# Mutations in a nanobody designed against the DNA polymerase V autoproteolytic subunit

The target was the autoproteolytic subunit of translesion error-prone DNA polymerase V from a Candidatus Dojkabacteria bacterium.

Target sequence: MHLIKPKKQQSKKQILFLSPVQAGFPNPADGDIESMLDLNEYLIEHPAATYFVKVKGNSMQDVHIYDGDILIVDRSLEPRHDAIVVASIDGDFTVKRLYKKDGKVKLIPANKDFSDITPKEYEDFQIWGVVKHVIHSY

Starting nanobody, numbered sequentially: QVQLVESGGGLVQVGGSLRLSCVVSGSTFSTNAVGWYRQAPGKRREMVADIMTNGVTFYAGSVKGRFTISRDNAKKTSYLQMNNVKPEDTGVYYCRLSNVNTYWGQGTQVTVSS

Co-folded model of the target and the binder:
């Protein structure tokens, strides 16, 4: 697992266009500016506990997490049922949906070609952090 | 029933050192990550340091190089060694035990004075 720690930087606001774009390009001079956005403020709630994680594989493609995507992961959050988590089993890291209900714990892929994972009692199972955002590049 | 008890807080002079302890009972300490968090008055609780079950550590940038987290699985205890403390280190320090479920201690006060 390759971890990238967000750098603490001064606020850098960028233009946020709130109206849907149907044709042409948004133009600041045409009054398309609705707000200002700082991606660090928008994406990172707990900077000290937040990491960027590069995705390998396609077990989560049905929730639009693809190979090569960057996850924004918060290690300070309590993982709730149905959260998307970064977890490890005996040191092997994976991204899955957490099933945490009725005393059962398992990791569920978002891809029919992959099987659910139920950690065994002899395995070192760790929920490392909760996925808050995905950055997908074309 | 899981209980976390922090101790070792108190008054410390700027530039000084202090060692916090977190003793865990009623839980599988060795299967959980241990974290230390702090909260200053009027501010949100923030992560200070974290140590995984395998000993890998993570630190907030504001304390890296000054604080050291450790764990002793046999004693079900985590330690936070605070060196070269600064006024901004003042706050209530909480121990956190986490994996599937998250547990918190009640906190220990650290006050850095000049």

All structures and binding effects described here were computed, and however plausible, none was measured.

## 1. Mutant D50S/R96L/T102N

D50S/R96L/T102N was predicted to impair binding severely. In the starting nanobody, D50 in CDR2 formed a salt bridge with target R75. In CDR3, R96 hydrogen-bonded to the backbone of target R75, S76 and L77, and T102 rested against target E78. The mutant could not be placed reliably, so lost polar contacts with this target loop were only a possible explanation. The starting nanobody remained the working design.

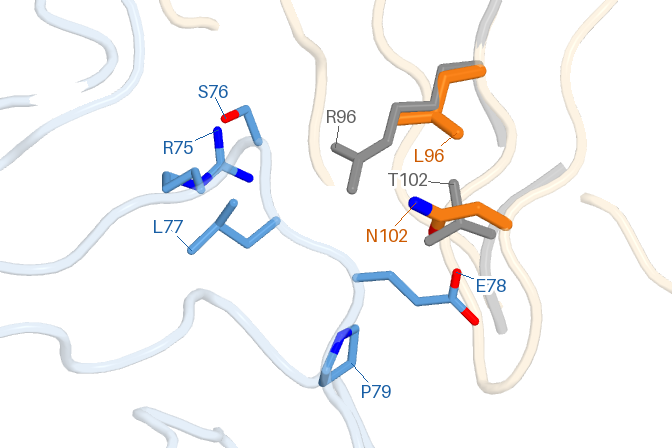
R96L and T102N overlaid on the starting pose near target R75, S76, L77 and E78, with old side chains gray, new ones orange and target residues blue. The close-ups each come from a single predicted structure, whose polar contacts are dashed; only those that persist from model to model count as bonds in the text.

## 2. Mutant N54S/V100L

Predicted binding was essentially unchanged by N54S/V100L, and the pair was not kept. Neither asparagine nor serine at binder position 54 held a steady contact. Binder L100, like the valine, lay against target K100, V105, F125 and I127, suggesting that this largely hydrophobic patch accepted either side chain. Hydrogen bonds from binder R96 to target L77 and binder N101 to target K100 disappeared without evident net cost.

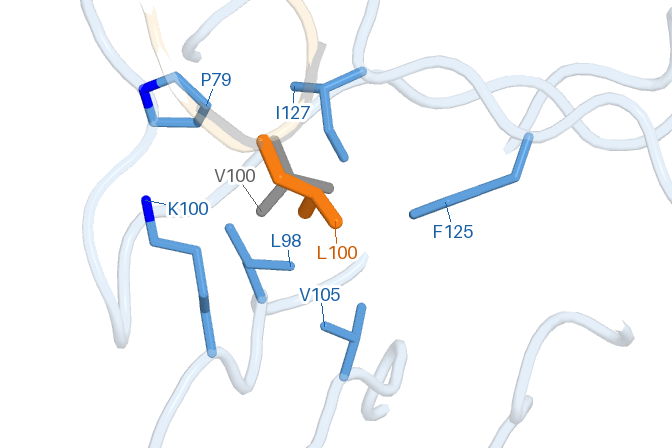
V100L among target K100, V105, F125 and I127.

## 3. Mutant D50Y/V100W/N101Y

The D50Y/V100W/N101Y mutant was expected to be a far weaker binder and was discarded. It removed the acidic partner of target R75 and put two bulky rings into the CDR3 segment that had met target K100. Charge loss or crowding could have contributed, but no dependable pose was available to distinguish them.

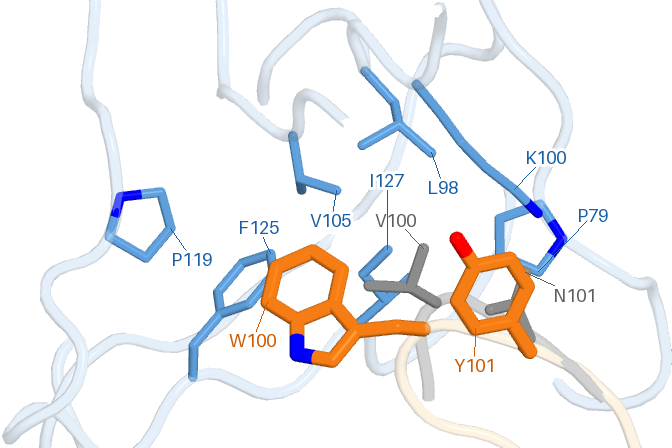
V100W and N101Y superimposed on the earlier pose beside target K100, V105, F125 and I127.

## 4. Mutant T31S/A33I/V100L

With T31S/A33I/V100L, predicted binding was stronger, and this mutant became the working design. In CDR1, position 31 lost its backbone hydrogen bond to target Q126, but I33 packed against that glutamine, which alanine had scarcely reached. Binder T53 also gained hydrogen bonds to it. Binder L100 stayed against target K100, V105 and F125, and the two hydrogen bonds lost in mutant 2 were lost again. Because V100L had brought no gain there, a closer fit around target Q126 was the likelier explanation, although no mutation was isolated.

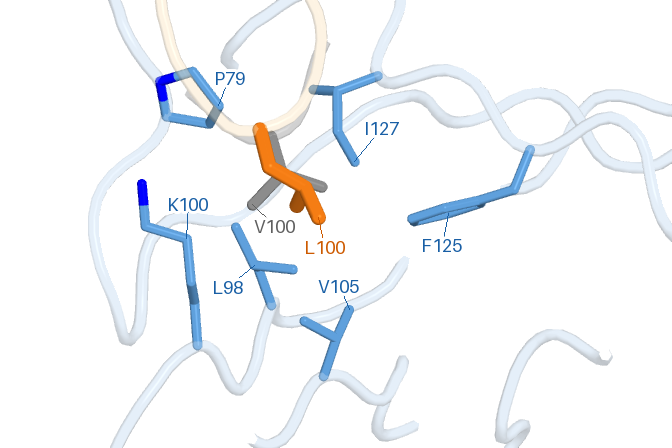
V100L with target L98, K100, V105 and F125.

## 5. Mutant R96V/T102S

R96V/T102S weakened predicted binding and was not adopted. Binder R96 had hydrogen-bonded to the backbone of target R75 and S76, whereas the short, nonpolar valine found no lasting contact. Binder S102 exchanged packing against target E78 for a backbone hydrogen bond, which apparently did not compensate.

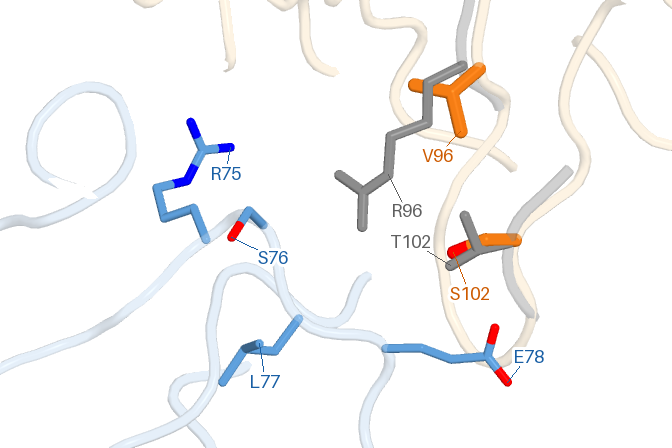
R96V and T102S alongside target R75, S76, L77 and E78.

## 6. Mutant T28I/N101E

T28I/N101E was predicted to improve binding, and both mutations were carried forward. The contacts did not explain the gain. Binder position 28 had no persistent contact before or after, and binder E101 brought a negative charge close to target E78, a normally unfavorable arrangement, where asparagine had only brushed the surface.

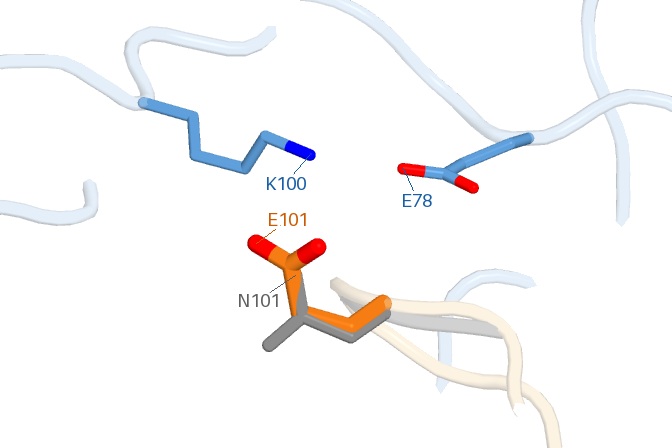
N101E near target E78 and K100.

## 7. Mutant S31N/F58L

Predicted binding was much weaker for S31N/F58L, so the working design stood. Binder position 31 lost only a marginal contact with target F125. In CDR2, L58 reached the same target residues as the phenylalanine: L3, Y51, R75 and W128. A flat ring plausibly fitted these aromatic and arginine neighbors better than the smaller leucine, although S31N could have shared the blame.

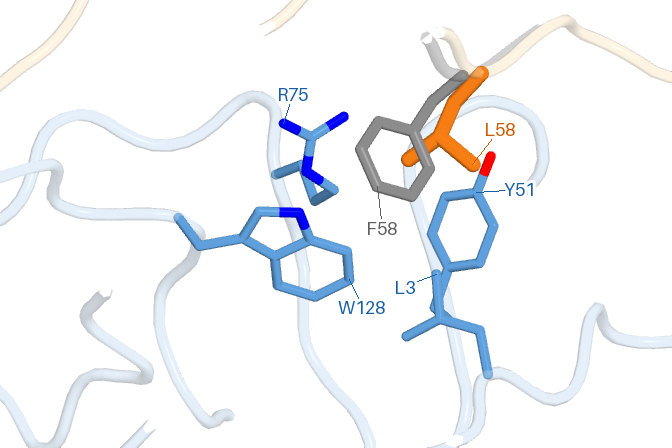
F58L among target L3, Y51, R75 and W128.

## 8. Mutant N54R/Y59N/L100F

N54R/Y59N/L100F left predicted binding about the same and was not retained. Binder R54 formed new salt bridges with target D90 and D124, while binder position 59 stayed peripheral. Binder F100 occupied the hydrophobic patch, trading packing against target K100 for P119. Exposed salt bridges often barely repay the cost of displacing water, which may explain why the additions brought no net benefit.

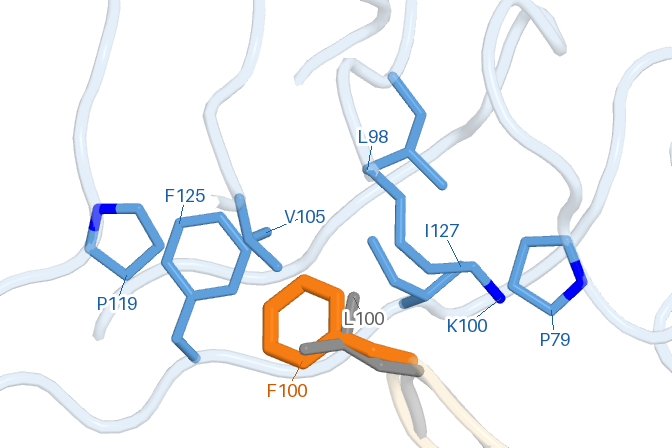
L100F with target L98, V105, P119, F125 and I127.

## 9. Mutant S31L/E101K/T102R

A much weaker binder was expected from S31L/E101K/T102R, which was set aside. Binder S31 had only grazed target F125, and binder E101 and T102 had both lain near target E78. Positive charges there might have seemed complementary, although target K100 was also nearby. Without a trustworthy pose, the cause remained unresolved.

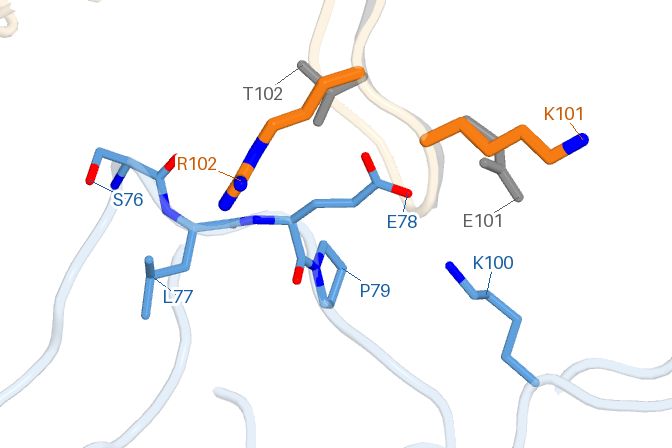
E101K and T102R overlaid on the earlier pose near target E78, P79 and K100.

## 10. Mutant R96H/N99R/L100V

R96H/N99R/L100V made little difference to predicted binding, and the working design was kept. Binder H96 lost the arginine's hydrogen bonds to the target loop, V100 no longer reached target L98, and binder T53 lost its bonds to target Q126. However, binder R99 preserved hydrogen bonding to the backbone of target F125 and I127 and added packing against F125, while binder S31 gained a backbone hydrogen bond to target Q126. These gains may have offset the losses.

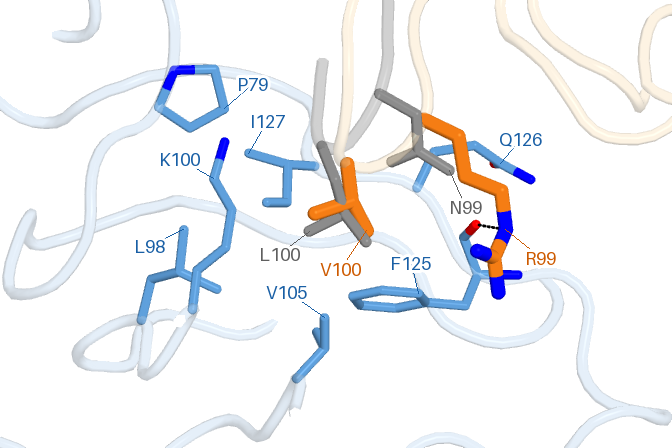
N99R and L100V beside target K100, F125, Q126 and I127.

## 11. Mutant N54S/Y59D/T102L

The N54S/Y59D/T102L mutant was expected to be a stronger binder and became the working design. Binder positions 54 and 59 still only skimmed target D124 and Y51, respectively. Binder L102 lay against target E78 as threonine had, and binder R96 stopped packing against target S76 but kept its hydrogen bonds. Leucine may have covered the glutamate's aliphatic portion better, but the contacts offered no clear explanation.

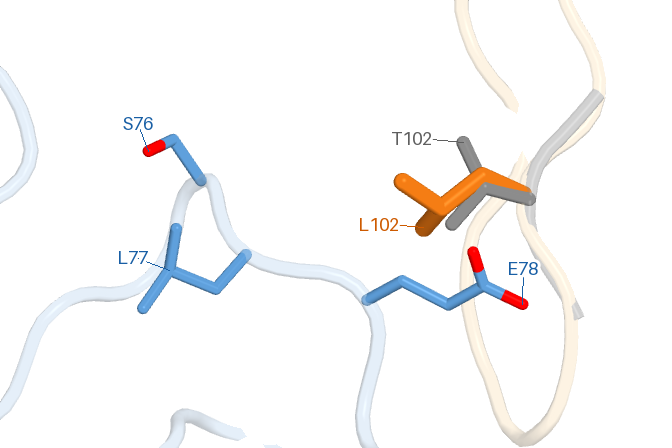
T102L next to target S76, L77 and E78.

## 12. Mutant D59G/R96M/N99G

D59G/R96M/N99G was predicted to impair binding greatly and was rejected. Binder M96 lost the hydrogen bonds to the backbone of target R75 and S76, and binder G99 lost those to target F125 and I127. Binder L100 also ceased packing against target F125, while position 59 remained marginal. Releasing both CDR3 attachments at once, with added flexibility from glycine, was a plausible cause.

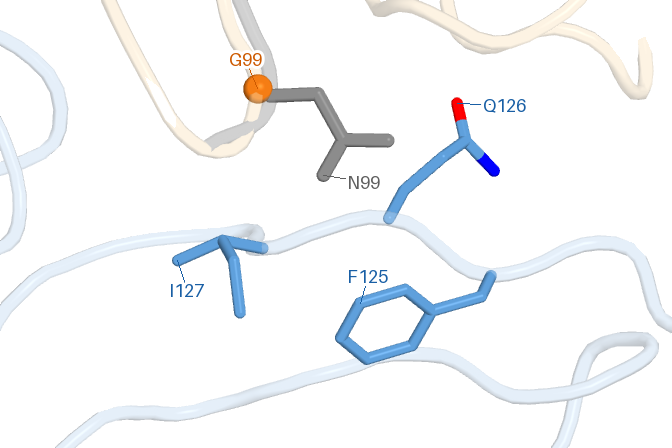
N99G opposite target F125, Q126 and I127.

## 13. Mutant S31W/T53N/L100Y

Predicted binding was weaker with S31W/T53N/L100Y, and the mutations were dropped. Binder T53 had hydrogen-bonded to target D124 and Q126, whereas asparagine bonded to the backbone of target E123. Binder W31 reached target Y122 and E123, and binder Y100 gained target Y122 but gave up packing against L98 and K100. The new contacts apparently did not replace those lost around target Q126 and the hydrophobic patch.

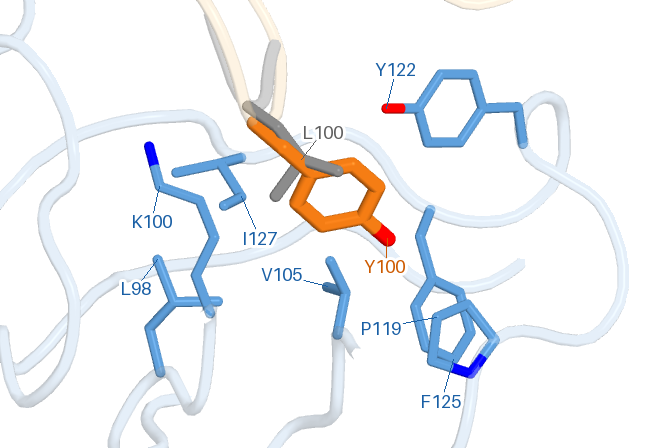
L100Y with target L98, K100, V105, Y122 and F125.

## 14. Mutant N32S/F58M/R96V

N32S/F58M/R96V gave far weaker predicted binding and was not kept. Binder N32 had hardly touched target Q126, but F58 had supplied the ring against target Y51 and W128, and R96 the hydrogen bonds to the target loop. No reliable pose emerged. The decline exceeded that of mutant 5, which also carried R96V, consistent with an added cost from losing the ring, though the backgrounds differed.

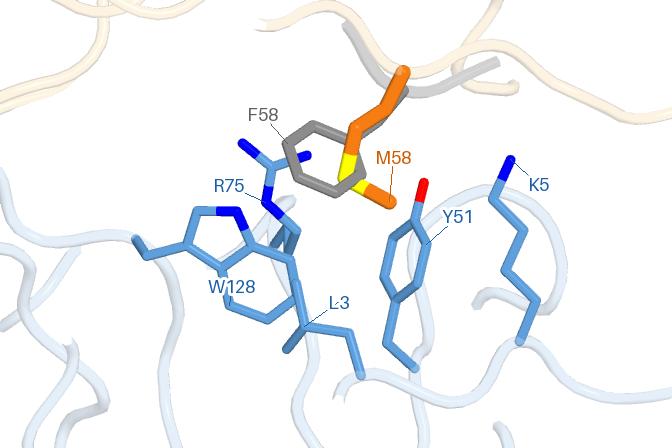
F58M near target L3, Y51, R75 and W128.

## 15. Mutant R96T/L100V

R96T/L100V was predicted to impair binding sharply, leaving the working design unchanged. Binder T96 no longer held the backbone of target R75 and S76. Binder V100 lost packing against target L98 and F125 while gaining I127. Valine had been tolerated earlier, so suspicion fell mainly on R96T, here without the N99R that may have compensated in mutant 10.

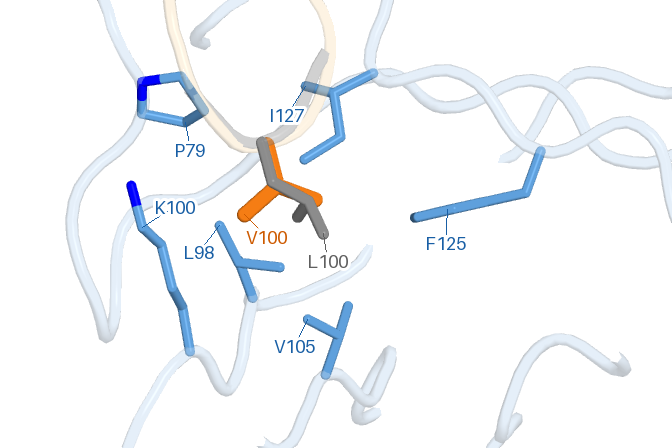
L100V among target L98, K100, V105, F125 and I127.

## Final design and target preferences

The best design carried T28I/T31S/A33I/N54S/Y59D/V100L/N101E/T102L. Its interface was modelled with confidence, and its predicted binding was far stronger than that of the starting nanobody.

Final sequence: QVQLVESGGGLVQVGGSLRLSCVVSGSIFSSNIVGWYRQAPGKRREMVADIMTSGVTFDAGSVKGRFTISRDNAKKTSYLQMNNVKPEDTGVYYCRLSNLELYWGQGTQVTVSS

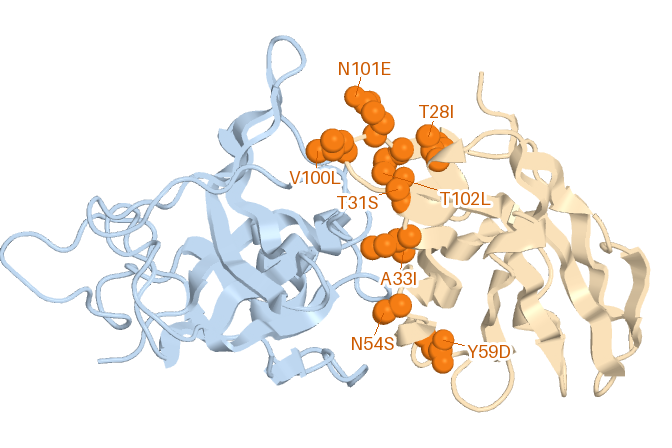
The whole final complex, with the target pale blue, the binder pale orange and side chains that differ from the start as orange spheres.

The predictions favored a binder that surrounded target Q126 with packing from I33 and M52 and hydrogen bonds from T53, while N99 bonded to the neighboring target backbone. They favored an aromatic F58 against target L3, Y51, R75 and W128, an acidic D50 opposite target R75, and a long hydrogen-bond donor, R96, reaching the backbone of target R75 and S76. Binder position 100 suited a hydrophobic side chain, with leucine retained and valine or phenylalanine tolerated in some combinations. Binder L102 covered target E78, and framework residues Y37, R44 and M47, never varied, completed the interface.

Because mutations always came in groups, these preferences were inferences. The predictions argued against removing the binder's acid at position 50 or ring at 58, placing glycine at 99 or positive charges at both 101 and 102, and replacing R96 without compensating contacts. Mutants with tryptophan or tyrosine at position 100 also fared poorly in prediction, and extra peripheral salt bridges offered no evident advantage.